The target was a glutaredoxin-like domain from Propionibacteriales, with this sequence: MTPPSRVVLLTRAGCHLCVEAEATLRRTCEDLGVAWRALDIDSEPDLRAGFTDHVPVTFVDRQLLSYWFLDEDALRAALSQPAPSRRTTSGFPPSTSSPERMQP

Its site combined a hydrophobic patch on strands and an adjoining helix with acidic residues on one side and arginines on another.

The starting design was an 88-residue helical minibinder: MSRRERRRHFRDFRREFYRATRRMREYAREGDPEAIYMIMYALVRHFAPGLAERGGREVQQFDDPRAFLRAAEAFLRRLFRLLEAAAQ

In silico complex, binder last:
């Protein structure tokens, strides 16, 4: 299992700003030893619907950092904080396991 | 927003809610919490943009895909009820 990514870049093919943001993100994350990944918004209808006008979009530790332009100093500042603590499955509040109607 | 507009908004959200939760469950089986997170965030941002950051904070502490899925679904169910009430 690979380590979880701290940075997620939402991108799409043919997007010039996305190329620039990816270059900044790759350089900064390599310098800091931080895992990152890209997600193509055209691979999921919800991502396409939500982010078509905003790509590239950068998230750090599941928090929105920026739309369109990625500021290297802002990225470094966000990554200077430790990654948030994570719970194991045993710490998760109980969910119902009985038959459950998922009704609106 | 008028009552008619709120009803249309809720109807559109309801359709997307069922599609999004289906995809999130598929990603949970594949062990991909980042995809679950991004789908949830996108749905919330589209229909209730002021709540997208809160939703992220409520689930951000889970890396286990099944635990993450349960937390994300719980948040979306609360949003469902909020938008349903607003559509009265």
């Amino acid at each position: 299992m690979t380590p979880p990514s701290r940075v997620v870049l939402l991108t799409r093919a043919g997007c010039h700003l996305c190329v620039e943001a990816e270059a900044t993100l790759r350089r900064t994350c390599e310098d800091l030893g931080v895992a990152w990944r890209a997600l193509d918004i055209d691979s999921e209808p919800d991502l396409r619907a939500g982010f078509t006008d905003h790509v590239p979009v950068t998230f750090v530790d599941r928090q929105l950092l920026s739309y369109w332009f990625l500021d290297e100093d802002a990225l470094r500042a966000a990554l200077s904080q430790p990654a948030p603590s994570r719970r194991t499955t045993s710490g998760f509040p109980p969910s119902t396991s009985s038959p459950e109607r998922m009704q609106p | 927003m008028s009552r008619r507009e709120r009803r249309r908004h809720f109807r559109d959200f309801r359709r997307e809610f069922y599609r999004a939760t289906r995809r999130m469950r598929e990603y949970a089986r594949e062990g991909d919490p980042e995809a679950i997170y991004m789908i949830m965030y996108a749905l919330v941002r589209h229909f209730a943009p002021g709540l997208a950051e809160r939703g992220g904070r409520e689930v951000q502490q889970f890396d286990d895909p099944r635990a993450f899925l349960r937390a994300a679904e719980a948040f979306l169910r609360r949003l469902f009820r909020l938008l349903e009430a607003a559509a009265q």

Binder helix 2 lay across target V8, L10, L39, L47, F51 and F59, while helix 1 faced target E44 and D46. The loop after binder helix 3 met target R62 and the tail around R87. Nothing was measured in an assay, so all structures and effects on binding are a model's predictions.

## Round 1: Y37F

The binder received Y37F, and the predicted outcome was an improvement over the start. Both rings rested against target F59 and R62, but phenylalanine gave up the hydrogen bond to the R62 backbone. This suggests that the ring mattered more than its hydroxyl, which is costly to remove from water. Y37F was kept.

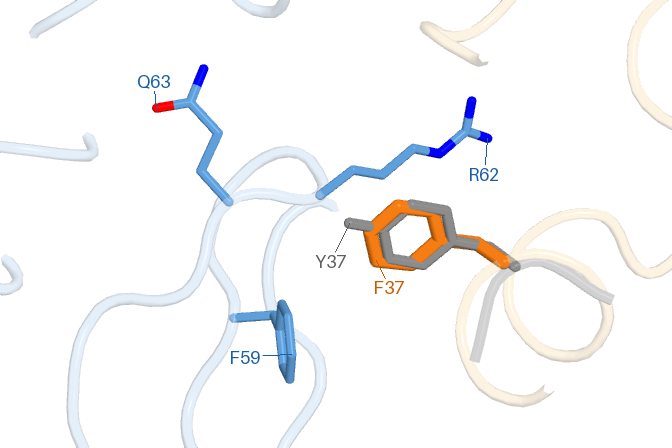
Y37F beside target F59, R62 and Q63, with the old side chain gray, the new one orange and target residues blue. Throughout, dashed lines are the polar contacts of just the one model drawn; the text goes by what most predictions agree on, which may be fewer bonds.

## Round 2: E34D+Q61D

Predicted affinity for E34D+Q61D was higher than for the best design so far. The shorter binder D34 retained the salt bridge to target R62, added another to R37, hydrogen-bonded to S5 and nestled against P4 and V8. Binder position 61 only grazed the target before and after. The contacts point to D34, although neither substitution was tested alone. Both were carried forward.

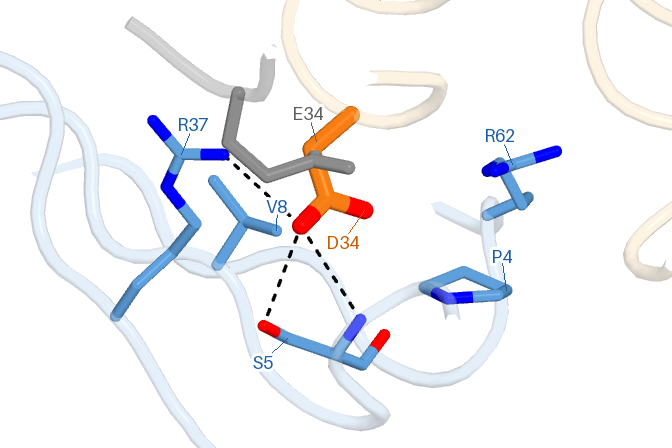
E34D with target P4, S5, V8, R37 and R62.

## Round 3: F37Q+A71F

Computed binding strength for F37Q+A71F was far lower than for the best design so far. Binder Q37 still touched target R62 but lost F59, while binder F71 reached target F92 where alanine had made no lasting contact. The pose shifted, and binder M38 left target V8 and F51. A polar amide may suit this hydrophobic edge poorly, though F71 could also have contributed. Both were discarded.

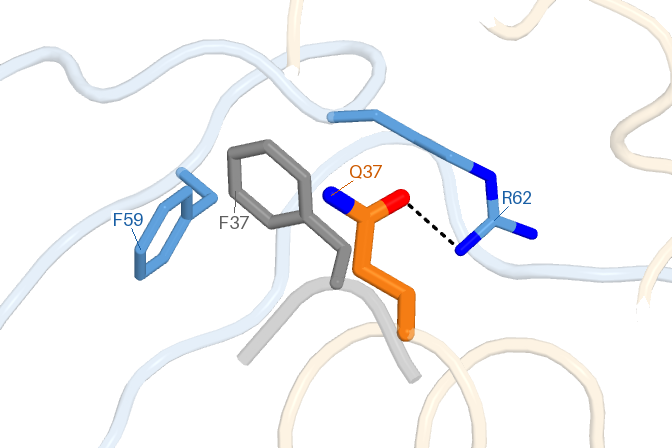
F37Q with target F59 and R62.

## Round 4: F37L

Versus the best design so far, F37L was predicted to be a much weaker binder. Leucine also kept target R62 and lost F59, and binder D34 lost its bonds to target S5 and R62. New hydrogen bonds from binder Q60 and F62 apparently did not compensate. Hydrophobicity alone seemed insufficient without the reach and flat face of a ring, and binder F37 stayed.

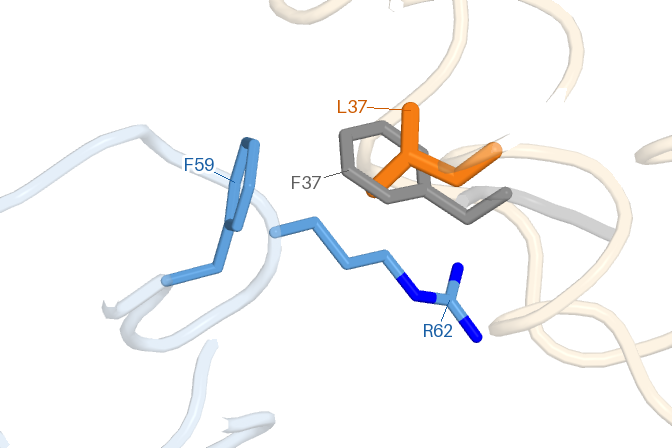
F37L with target F59 and R62.

## Round 5: F62Y

In the model, F62Y engaged the target more strongly than the best design so far did. Binder F62 had only brushed target R86, whereas tyrosine, in a shifted pose, lay against R87, T89 and P93. Binder D63 also met target T88. A ring with a polar tip plausibly suited this largely polar tail, and F62Y was kept.

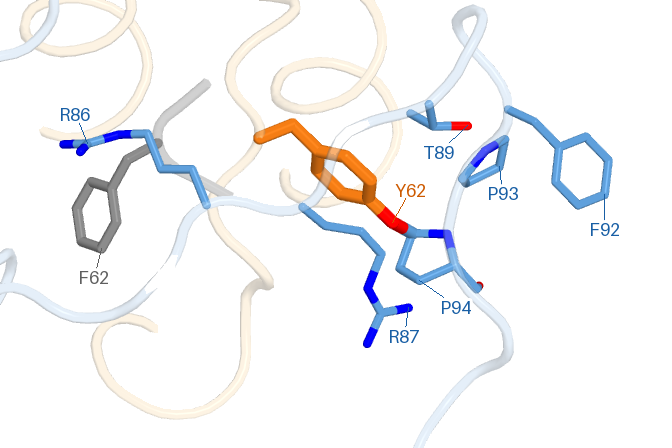
F62Y, with the old binder laid onto the new pose, near target R86, R87, T89 and P93.

## Round 6: E16D+P33M+R45F

The binder bearing E16D+P33M+R45F was predicted to bind more tightly than the best design so far. Binder R45 had hydrogen-bonded to target G50, H54 and Y67; phenylalanine gave up those bonds and sat against the rings of F51 and H54. Binder H46 gained a hydrogen bond to the backbone of target A49.

Binder D16 remained near the like charge of target D46, and binder M33 lost proline's contact with target P4 in this structure. Aromatic packing may have helped, but the credit cannot be divided. All three were carried forward.

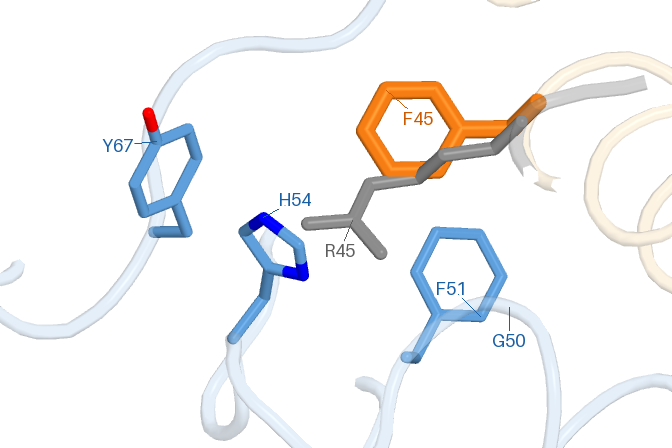
R45F with target G50, F51, H54 and Y67.

## Round 7: Q60G+F68M

Q60G+F68M was introduced, and computed binding improved on the best design so far. Binder Q60 had leaned on target R87, whereas G60 made backbone hydrogen bonds to target R62 and R86. The pose shifted, and the backbones of binder Y62 and D63 bonded to target R62 and R87, respectively. Binder M68 touched target R62 as phenylalanine had. The pair may have let the binder's loop settle closer, and both were kept.

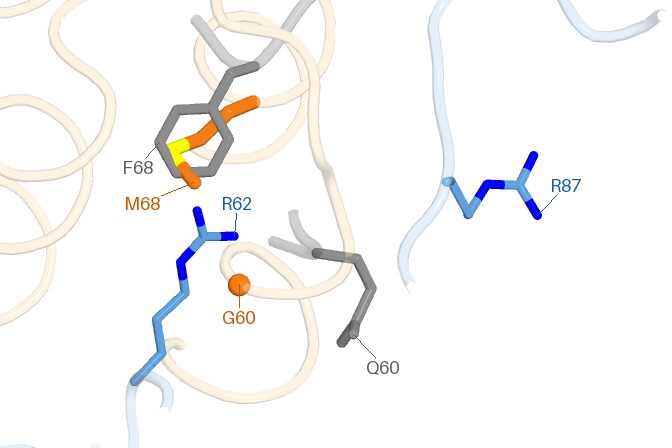
Q60G+F68M with target R62 and R87.

## Round 8: D34W+Y41I

Predicted affinity for D34W+Y41I was far below that of the best design so far. The variant could not be placed reliably on the target, so its contacts are unknown. Tryptophan removed the small carboxylate that had bonded to target S5 and R37, and isoleucine removed the ring that had covered target F51 and F59. Either loss could have been responsible, and neither substitution was kept.

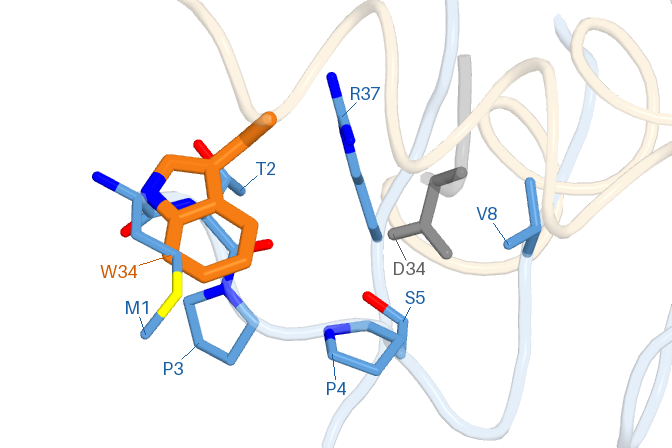
D34W, with the variant laid onto the earlier design's pose, near target P4, S5, V8 and R37.

## Round 9: M38Y

Modelled binding strength for M38Y was about level with the best design so far. Tyrosine retained methionine's contacts with target V8, L10, L39 and F59 but lost F51. Binder I39 gained target L47, while binder F37 lost target F59, so that contact alone may not explain the earlier declines at position 37. The patch seemed to accept a larger residue without benefit, and binder M38 stayed.

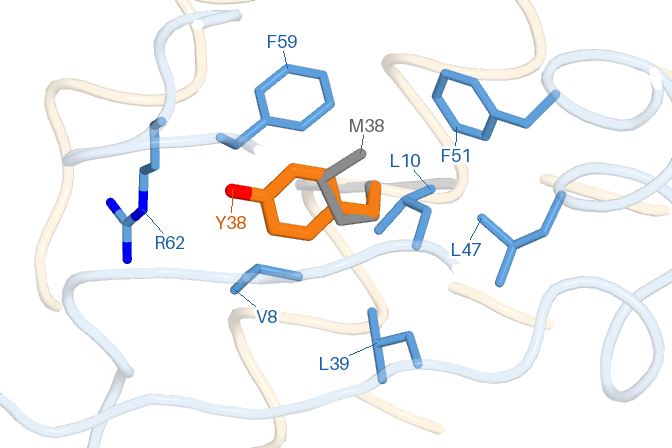
M38Y among target V8, L10, L39, F51 and F59.

## Round 10: D16N+D32E

Versus the best design so far, D16N+D32E was predicted to be about as good a binder. Binder N16 removed a like charge near target D46, and binder E32 preserved the salt bridge to target R37. Any relief of repulsion may have been offset as binder M33 and D34 left target P4. The pair was not kept.

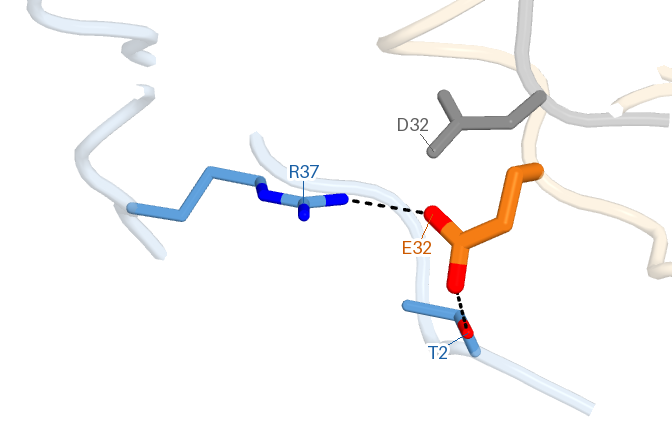
D32E with target T2 and R37.

## Round 11: F45Y

In the model, F45Y engaged the target about as strongly as the best design so far did. The ring remained against target F51 and H54, and its hydroxyl added a hydrogen bond to H54. Such a bond may merely replace one made with water. Binder F45 was retained.

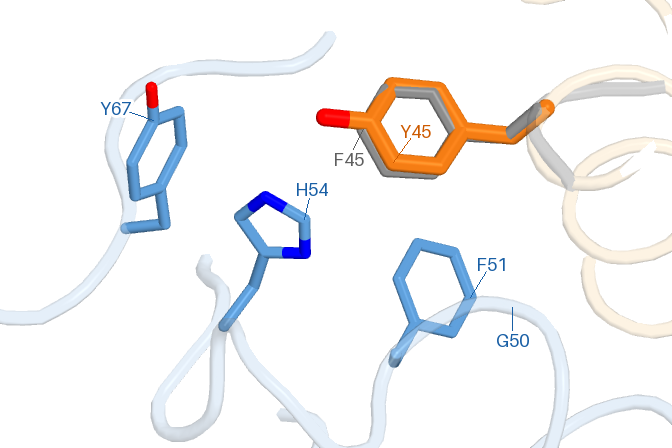
F45Y with target G50, F51, H54 and Y67.

## Round 12: A20N

The binder bearing A20N was expected to bind about as tightly as the best design so far. Alanine had scarcely reached target D46, whereas asparagine lay against it and formed a hydrogen bond. Binder I39 meanwhile exchanged target D46 for L47, so the contacts seem to have been redistributed without net gain. A20N was set aside.

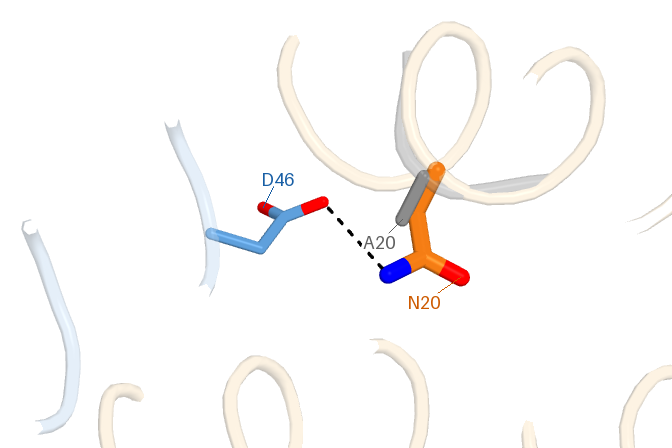
A20N with target D46.

## Round 13: D64T

The substitution D64T left predicted binding essentially unchanged from the best design so far. Binder D64 had rested on target T89, which threonine only skimmed. That contact probably contributed little, and D64T was not kept.

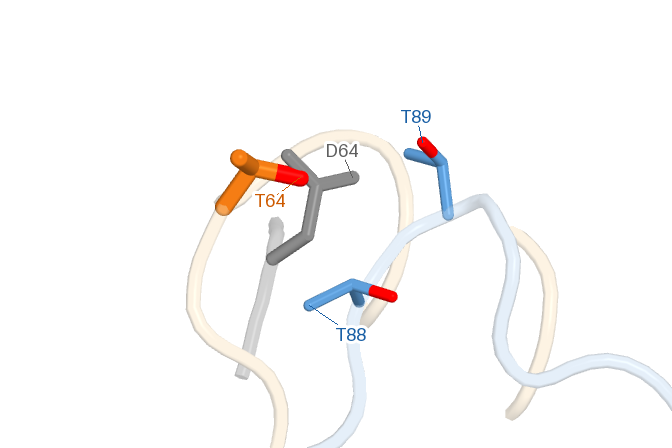
D64T with target T88 and T89.

## Round 14: F45H+D64S

Computed affinity for F45H+D64S was about the same as for the best design so far. Binder H45 stayed against target F51 and H54 and added hydrogen bonds to Y67 and the G50 backbone. Binder S64 lost target T89. The backbones of binder E58 and V59 bonded to target R87, while binder G60 lost its hydrogen bonds. Gains and losses may have cancelled, and neither substitution was carried forward.

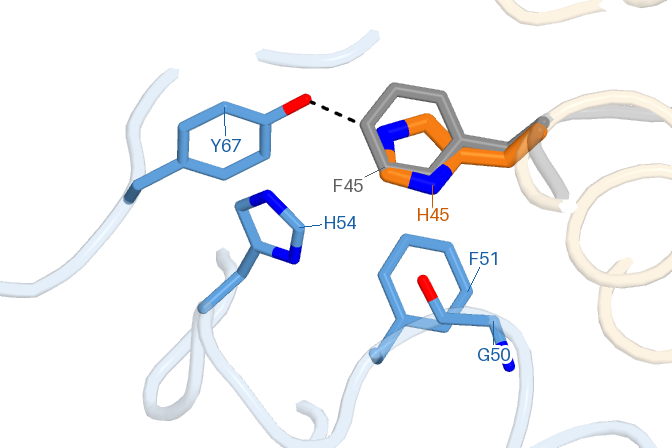
F45H, with the old binder laid onto the new pose, near target G50, F51, H54 and Y67.

## Round 15: I39R+H46F

Predicted binding strength for I39R+H46F was lower than for the best design so far. Binder R39 formed salt bridges with target E44 and D46, which isoleucine had simply touched, but binder R19 lost its own bridge to target D46. Binder F46 touched target A49 and G50 without histidine's hydrogen bond to the A49 backbone. Competition between the arginines or that missing bond could explain the decline. Both were discarded.

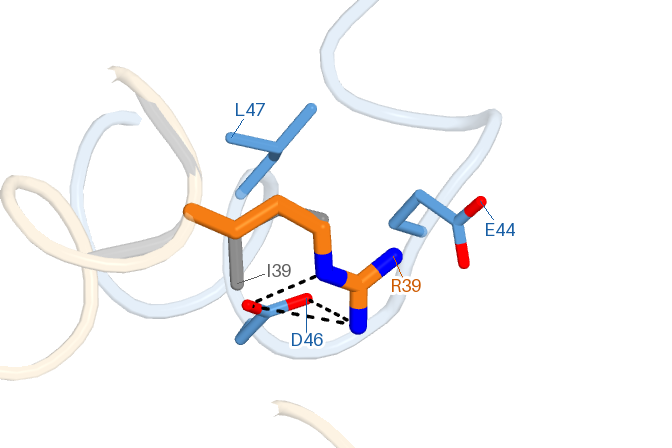
I39R with target E44, D46 and L47.

## Round 16: F37Y+F45M+Y62H

Versus the best design so far, F37Y+F45M+Y62H was a roughly equal binder in the prediction. Binder Y37 restored the hydrogen bond to the backbone of target R62, while binder H62 lost its backbone bond to that arginine and stayed against target R87. Binder M45 kept target H54 but traded F51 for G50. Opposing effects could have been hidden in the combination, which was not kept.

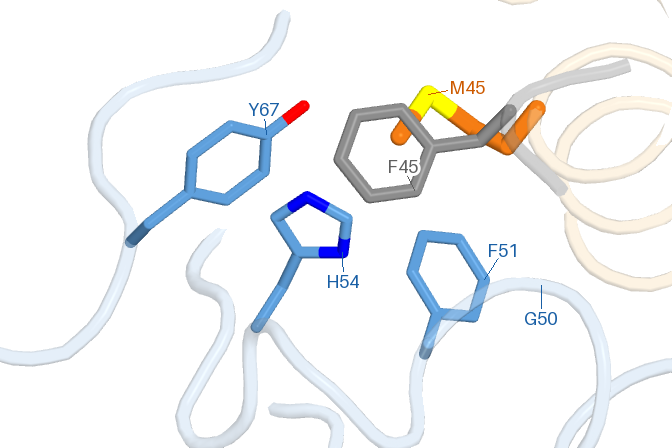
F45M with target G50, F51, H54 and Y67.

## The final design

The best design overall came from round 7: MSRRERRRHFRDFRRDFYRATRRMREYAREGDMDAIFMIMYALVFHFAPGLAERGGREVGDYDDPRAMLRAAEAFLRRLFRLLEAAAQ

It carried E16D+P33M+E34D+Y37F+R45F+Q60G+Q61D+F62Y+F68M. Its interface was modelled with confidence, and its predicted binding was far better than that of the start.

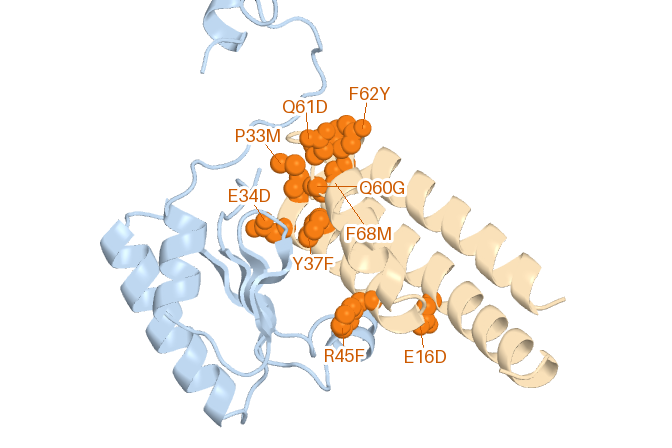
The whole final complex, with the target pale blue, the binder pale orange and side chains that differ from the start as orange spheres.

## What the target wants from a binder

The predictions favored a hydrophobic face on helix 2, with binder F37, M38, Y41 and A42 covering the patch around target F51 and F59. Binder position 37 showed the clearest need for an aromatic ring, with phenylalanine ahead of tyrosine in the direct comparison. Position 38 accepted methionine or tyrosine. Position 45 accepted phenylalanine or tyrosine and, alongside other substitutions, histidine or methionine.

Around that core, the favored designs placed a short acid at binder position 34, beside target S5 and R37, and retained binder R19 and R23 opposite target D46 and E44, although those arginines were never varied. Toward the target's tail, the predictions preferred tyrosine to phenylalanine at binder position 62, and favored binder G60 and M68 as a pair, accompanied by new backbone hydrogen bonds.

The predictions argued against leucine at binder position 37 and against the combinations F37Q+A71F, D34W+Y41I and I39R+H46F. Extra hydrogen bonds from binder positions 20 and 45 brought no clear predicted gain, so a new polar contact is best weighed against the water and existing contacts it may displace.